Designing a minibinder against a RimI-like acetylase from Bacteroidota

The target was a Bacteroidota protein annotated as a ribosomal protein S18 acetylase RimI-like enzyme, or possibly one domain of it. Its binding site comprised a β-strand rich in basic residues, a neighbouring helix and a patch near the amino terminus. All structures and binding effects were computational predictions, and none was measured experimentally.

Target sequence: MNPHLRTLTLTDAEAITNLSSQLGYQASVDQTKVWLQEILENKDHCTFGAVLGDKLMGWVHGFYTLHLESGAFVEIGGLVVDETCRRTGAGRKLVEQVLAWAKQKGVGKVRVRCNTKRTDSHTFYKAIGFEEVKEQKVFSILC

Starting 79-residue binder: QVEYLDADDLFDFDPSNPGSYTREFIRPVYVNPGGLGDSGETVPVYLYVRSHYDADDDDLEITAEFFDTEEEAWAAARQ

Folding the sequences together gives this model.
Amino acid sequence: MNPHLRTLTLTDAEAITNLSSQLGYQASVDQTKVWLQEILENKDHCTFGAVLGDKLMGWVHGFYTLHLESGAFVEIGGLVVDETCRRTGAGRKLVEQVLAWAKQKGVGKVRVRCNTKRTDSHTFYKAIGFEEVKEQKVFSILC
Amino acid sequence: QVEYLDADDLFDFDPSNPGSYTREFIRPVYVNPGGLGDSGETVPVYLYVRSHYDADDDDLEITAEFFDTEEEAWAAARQ
Repeated sequence: MNPHLRTLTLTDAEAITNLSSQLGYQASVDQTKVWLQEILENKDHCTFGAVLGDKLMGWVHGFYTLHLESGAFVEIGGLVVDETCRRTGAGRKLVEQVLAWAKQKGVGKVRVRCNTKRTDSHTFYKAIGFEEVKEQKVFSILC
Repeated sequence: QVEYLDADDLFDFDPSNPGSYTREFIRPVYVNPGGLGDSGETVPVYLYVRSHYDADDDDLEITAEFFDTEEEAWAAARQ
């Protein structure tokens, strides 16, 4: 069963809080609701949720930012997928919605930064089909 | 302001390299230009992805630039 996507609403605040706690965040539902309301009212922010049945299984938050020295891009501020819904394509679909949103805003760049202690790049590459360009040995090691 | 991510479904870095590194790759993604809820056709968007891991800060930065054609993405990667 594939999750379907929608935008977030304030009624998602409890589910968002529960999903974030899987990563160790300690915000209360009330705190999340305040932040979510501010985000939903700001046209330079976007949010999307991945839903399976009636349950929110993941969410993403992206925002437009403009830097005097480097220009505009969209940053992914958070991306969470429930442990039981991983490898269903939910995270990929959520990121693709932020890409679509960035394109609609006329911005050609998206960035995410994260702490990587729980990252498994080998499995991730295989899951999203990036292996065909790892010959980027052509590009990658100049840093 | 860096948010922590669960990276199971995200672009990633190579954990077999114990130091700082940069990786670059290209892939298509298919997006609906009308946004969420549009039942129209999806179109390809070609990503040039750069993933940089800084071991001193334990910080992974991933950027994706997107182009309408594969040729443009490869041109970005070659510069």

Initially, the binder's third strand paired with the target backbone from Gly108 to Cys114, while its other strands lay against the helix bearing target Leu99 and Lys103. Each round mutated the parent, meaning the best binder so far, which was replaced only when a variant improved on it.

Round 1. Phe13Asn replaced a loop residue that packed against target Thr116. With it installed, the binder was predicted to be inferior. No reliable pose emerged, so the cause was uncertain, although a small amide may have been a poor substitute for the ring's nonpolar bulk.

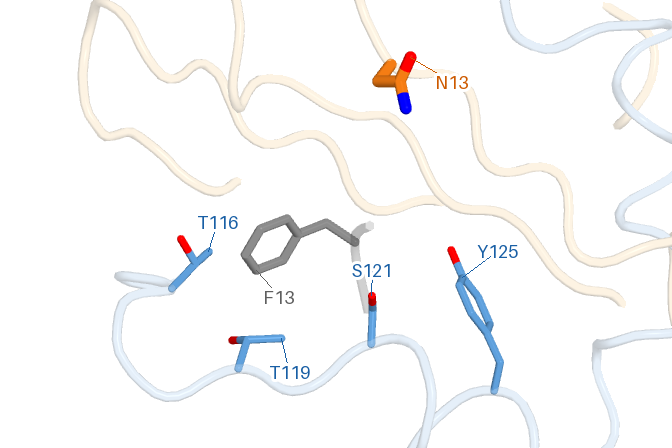
Phe13Asn overlaid on the parent's pose near target Thr116 and Tyr125, with the old side chain gray, the new one orange and target residues blue. Each close-up shows one of several predicted models, with close polar atoms joined by dashes; the discussion ignores those that don't recur across predictions.

Round 2. Leu36Ile + Arg78Tyr altered a loop leucine resting on target Leu5, Arg6 and Phe48, and a helical arginine with no stable contact. The complex was expected to be about as tight as the parent's. The variant could not be placed with confidence, leaving its contacts unknown.

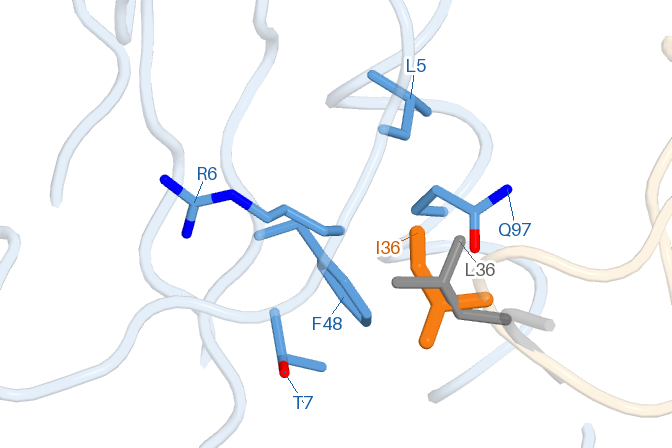
Leu36Ile beside target Leu5, Arg6 and Phe48.

Round 3. Val2Ile + Arg27Met changed a loop valine that grazed target Arg113 and Cys114, and a first-strand arginine close to target Arg92. According to the model, binding was essentially unaffected. Ile2 found no lasting partner, and Met27 only brushed Arg92. Any relief of charge repulsion may have been offset by lost packing on target Thr116.

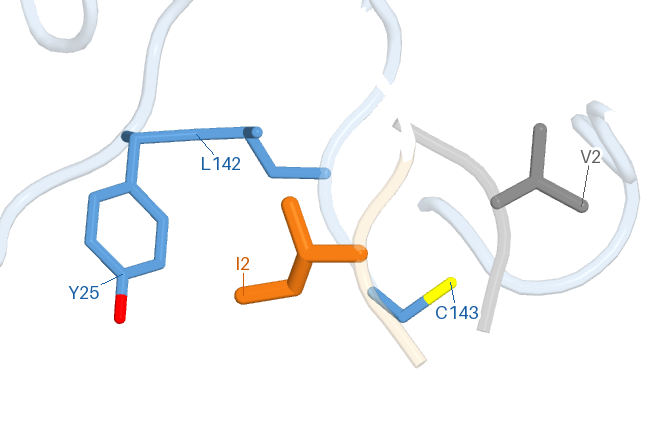
Val2Ile near target Tyr25, Leu142 and Cys143, with the parent overlaid on the new pose.

Round 4. Phe66Met replaced a third-strand ring that packed against target Leu99, Ala102, Lys103, Val107, Gly108 and Lys109. In the model, it appeared to enhance binding greatly, and the variant became the parent. Met66 kept the backbone hydrogen bond to Gly108 and the packing, except on Val107 and Lys109. The pose shifted, bringing binder Phe11 onto target Val95. A flexible chain perhaps fitted between the target's helix and strand more comfortably than a rigid ring.

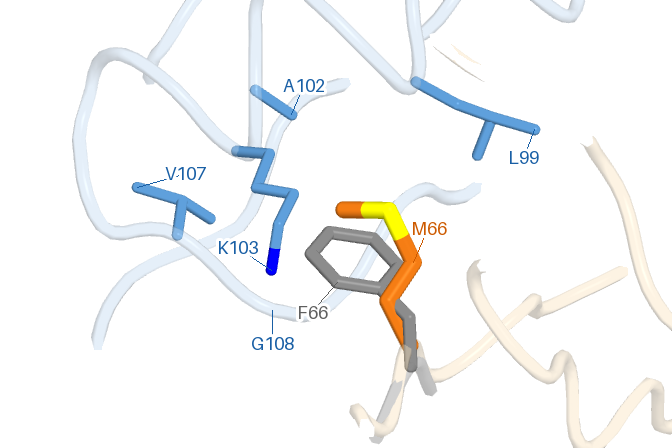
Phe66Met among target Leu99, Ala102, Lys103, Val107 and Gly108, with the parent overlaid on the new pose.

Round 5. Ser16Asn + Val31Ile combined a loop position lacking stable contacts with a first-strand valine on target Ala100. The pair was predicted to improve binding, and both were carried forward. Asn16 stayed out of contact, whereas the larger Ile31 also reached target Lys103. Fuller coverage of the helix was a plausible explanation, but neither mutation was tried alone.

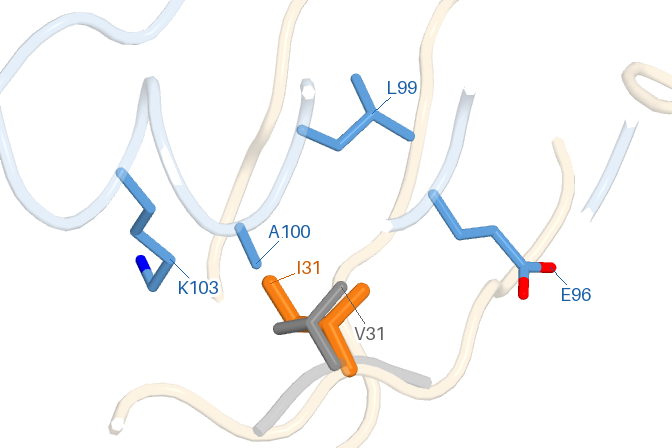
Val31Ile beside target Glu96, Leu99, Ala100 and Lys103.

Round 6. Thr63Val exchanged a hydroxyl for a methyl group at a third-strand position lying against target Lys109 and Arg111. The change did not appreciably alter predicted affinity and was set aside. Valine packed on the same residues, suggesting that the shared branched shape mattered more than polarity.

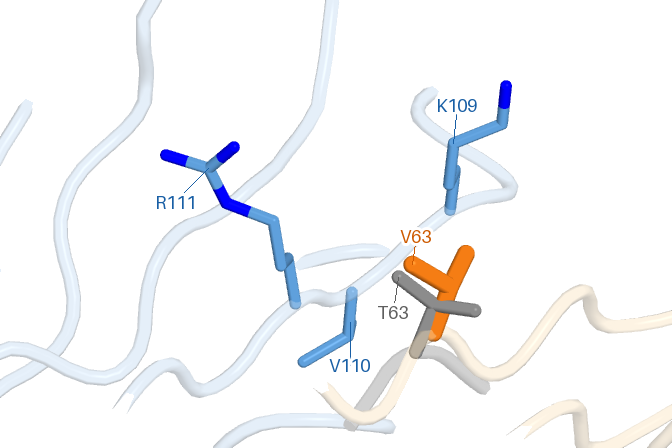
Thr63Val beside target Lys109, Val110 and Arg111.

Round 7. Asn32Pro + Gly37Ile + Thr63Val + Glu65Trp spanned a loop and the third strand. Asn32 had skimmed target Ala100, Gly37 had no stable contact, Thr63 lay on Lys109 and Arg111, and Glu65 on Lys109. With these installed, the binder was predicted to be superior, and all four were kept. Pro32 packed on Ala100, Ile37 covered target Leu5, Arg6, Thr7 and Phe48, and Val63 and Trp65 retained their predecessors' partners. The loop also traded backbone hydrogen bonds to target Gln104 for one to Gln97. Added nonpolar packing may have helped, but no single mutation could be credited, and Thr63Val alone had been neutral.

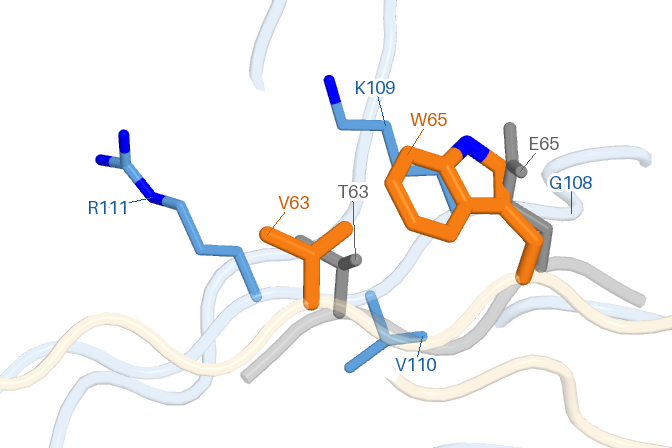
Thr63Val + Glu65Trp along target Gly108 to Arg111.

Round 8. Gly19Glu introduced a charge at a loop position with no persistent target contact. The modelled complex was likely no different in strength from the parent's. Glu19 also went without a partner, presumably being too distant to matter.

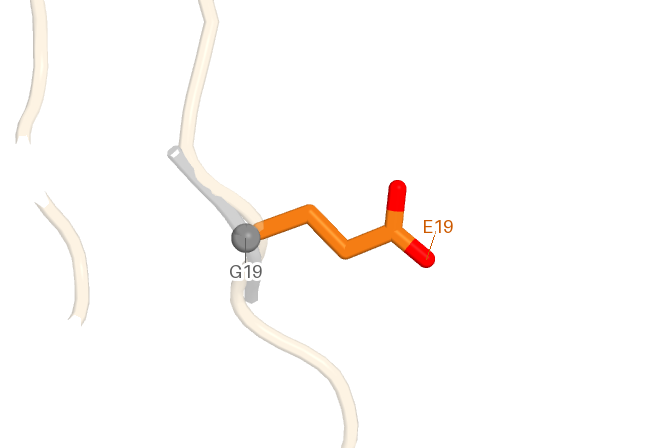
Gly19Glu, with no target residue near enough to be drawn.

Round 9. Asp38Pro + Glu61Arg replaced a loop aspartate resting on target His4 and a third-strand glutamate that packed on target Arg111 and Arg113, forming a salt bridge with the former. According to the model, binding decreased sharply. Pro38 left His4, and Arg61 lost the bridge and placed a positive charge beside Arg113. New hydrogen bonds from binder Val2 and Asp6 did not compensate. Charge reversal was the likely cause, although the proline may have contributed.

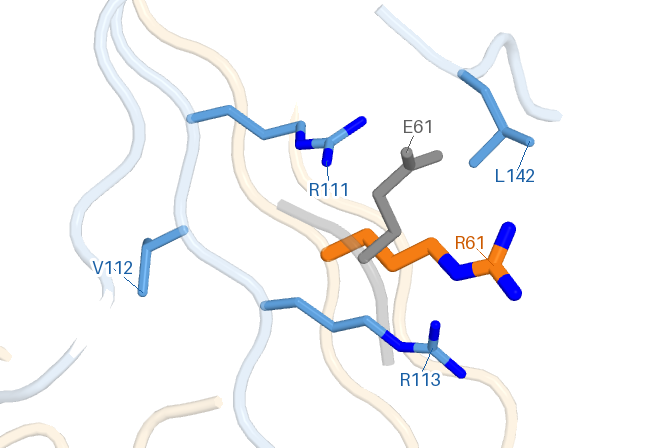
Glu61Arg beside target Arg111, Val112 and Arg113.

Round 10. Met66Ser shortened the side chain lodged against target Leu99, Ala102, Lys103 and Gly108. As modelled, it appeared to impair binding. Ser66 preserved the backbone pairing and added a side-chain hydrogen bond to the Gly108 backbone, but the packing disappeared. The polar bond seemed insufficient to repay the loss of nonpolar contact.

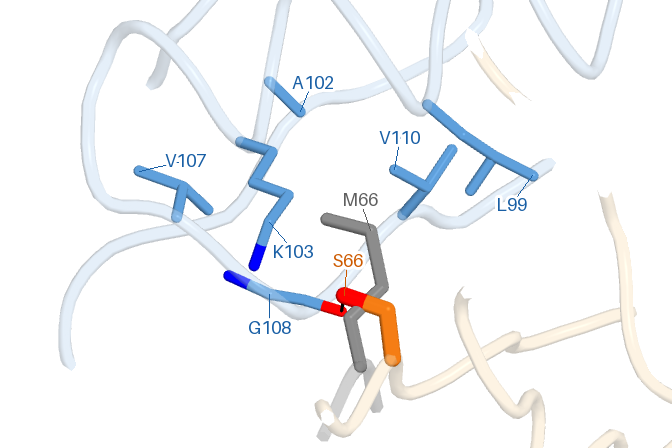
Met66Ser among target Leu99, Ala102, Lys103 and Gly108.

Round 11. Phe13Tyr + Asp14Glu + Glu24Thr + Ile26Val altered a loop and the first strand. Phe13 had grazed target Tyr125 and Glu24 had packed on target Ile141, while the others lacked stable contacts. The set was predicted to make little difference to binding. Tyr13 packed on target Phe139, Thr24 lost Ile141, Val26 brushed target Gln136, and Glu14 remained free. These peripheral gains and losses may have cancelled.

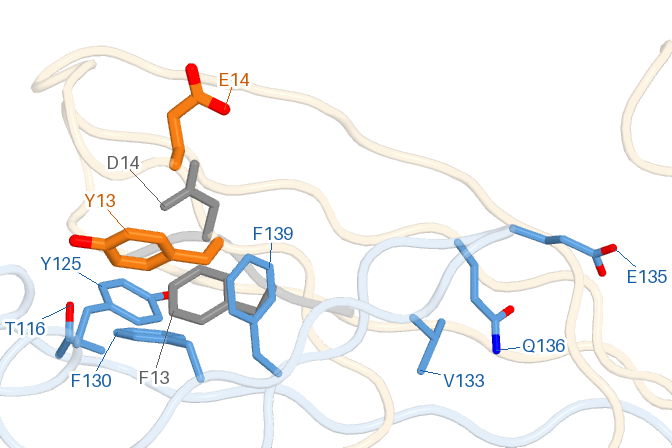
Phe13Tyr + Asp14Glu near target Tyr125, Gln136 and Phe139.

Round 12. Met66Phe restored the original ring where methionine touched target Leu99, Ala102, Lys103 and Gly108. The change greatly decreased predicted affinity. Phe66 regained Val107 and Lys109, so touching more of the target was no guarantee of a better fit. Taken with rounds 4 and 10, this suggested a recess that serine underfilled and a rigid ring fitted awkwardly.

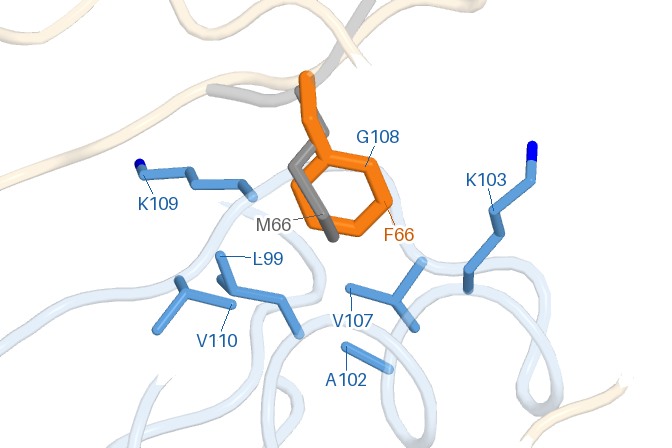
Met66Phe among target Leu99, Ala102, Lys103, Val107, Gly108 and Lys109.

Round 13. Leu60Ile changed a third-strand residue that packed on target Cys114 and paired with its backbone. With it installed, the binder was predicted to be roughly equivalent. Ile60 kept the backbone bond but leaned on target Thr116 instead. Binder Asp58 gained a salt bridge to target Lys117 as Asp59 lost its bridge to Arg113, apparently an even exchange.

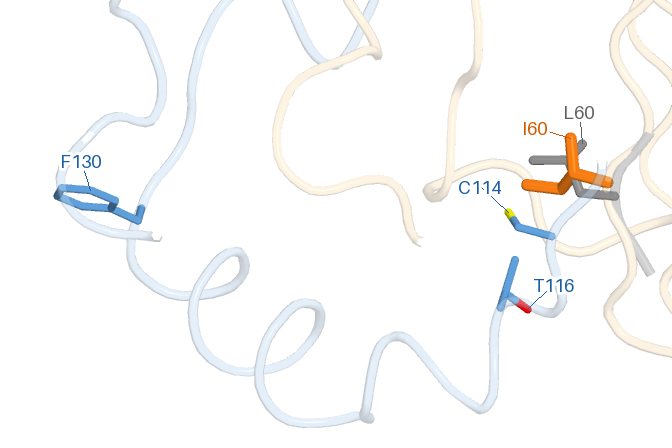
Leu60Ile beside target Cys114, Thr116 and Phe130.

Round 14. Asp38Asn neutralized the loop residue lying against target His4. The complex was computed to be about as tight as with the parent. Asn38 packed on His4 and Leu5 and formed hydrogen bonds to His4 and the Leu5 backbone. These added contacts did not explain the unchanged outcome.

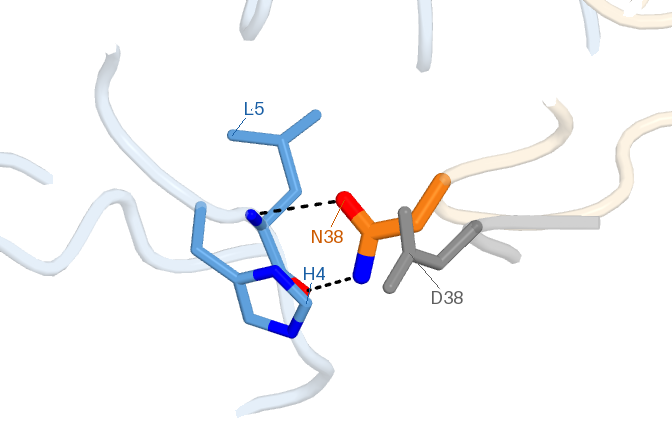
Asp38Asn beside target His4 and Leu5.

Round 15. Gly34His added a side chain where the loop only skimmed target Gln104. According to the model, binding stayed much the same. His34 made equally marginal contact, suggesting that the ring found little to engage, although binder Ile37 now also reached target Gln97.

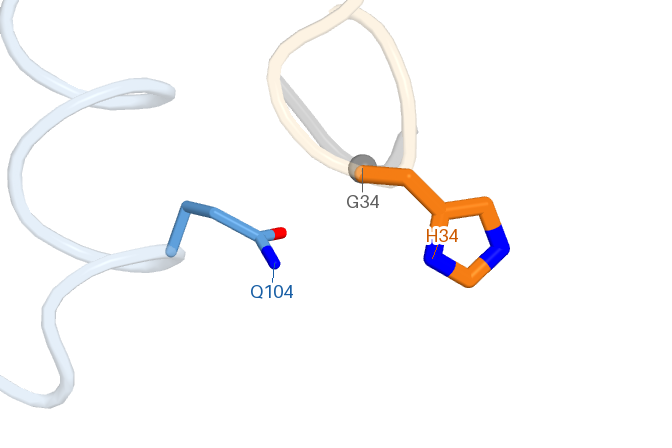
Gly34His near target Gln104.

Round 16. Glu24Arg + Glu61Ser replaced the glutamate on target Ile141 and the one that lay across target Arg111 and Arg113, bridging to Arg111. In the model, the pair appeared to impair binding. Arg24 lost its contact, and Ser61 scarcely reached the target strand. Because the Ile141 contact had vanished without net cost in round 11, the missing salt bridge was the likelier cause, though it was not isolated.

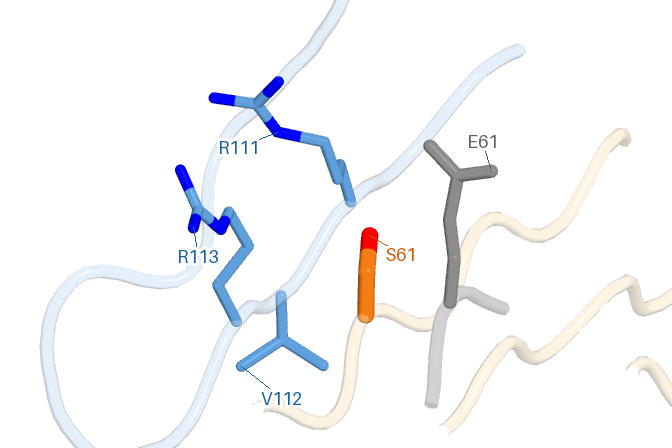
Glu61Ser beside target Arg111, Val112 and Arg113.

The best design was therefore that of round 7, carrying Ser16Asn + Val31Ile + Asn32Pro + Gly37Ile + Thr63Val + Glu65Trp + Phe66Met. Its interface was modelled with confidence, and it was predicted to bind far better than the starting binder.

Final binder: QVEYLDADDLFDFDPNNPGSYTREFIRPVYIPPGGLIDSGETVPVYLYVRSHYDADDDDLEIVAWMFDTEEEAWAAARQ

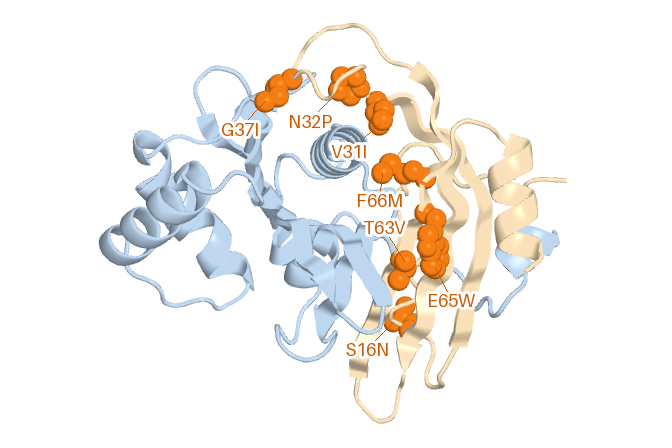
The final complex, with the target pale blue, the binder pale orange and side chains differing from the start as orange spheres.

Overall, the predictions favoured a binder strand paired with target Gly108, Val110, Val112 and Cys114 through the backbone at positions 66, 64, 62 and 60. The clearest preference was for a flexible, nonpolar methionine at 66, against target Leu99, Ala102 and Lys103. Glutamate at 61 appeared to suit target Arg111 and Arg113, although it was only ever replaced alongside another mutation. Position 60 accepted leucine or isoleucine, and 63 threonine or valine. Ile31 and Pro32 on the target helix, Ile37 at the amino-terminal patch and Trp65 on Lys109 were favoured only as members of combinations, while extra hydrogen bonds at 38 brought no evident benefit. The predictions argued against phenylalanine or serine at 66, asparagine at 13 and, more tentatively, a basic or short neutral side chain at 61.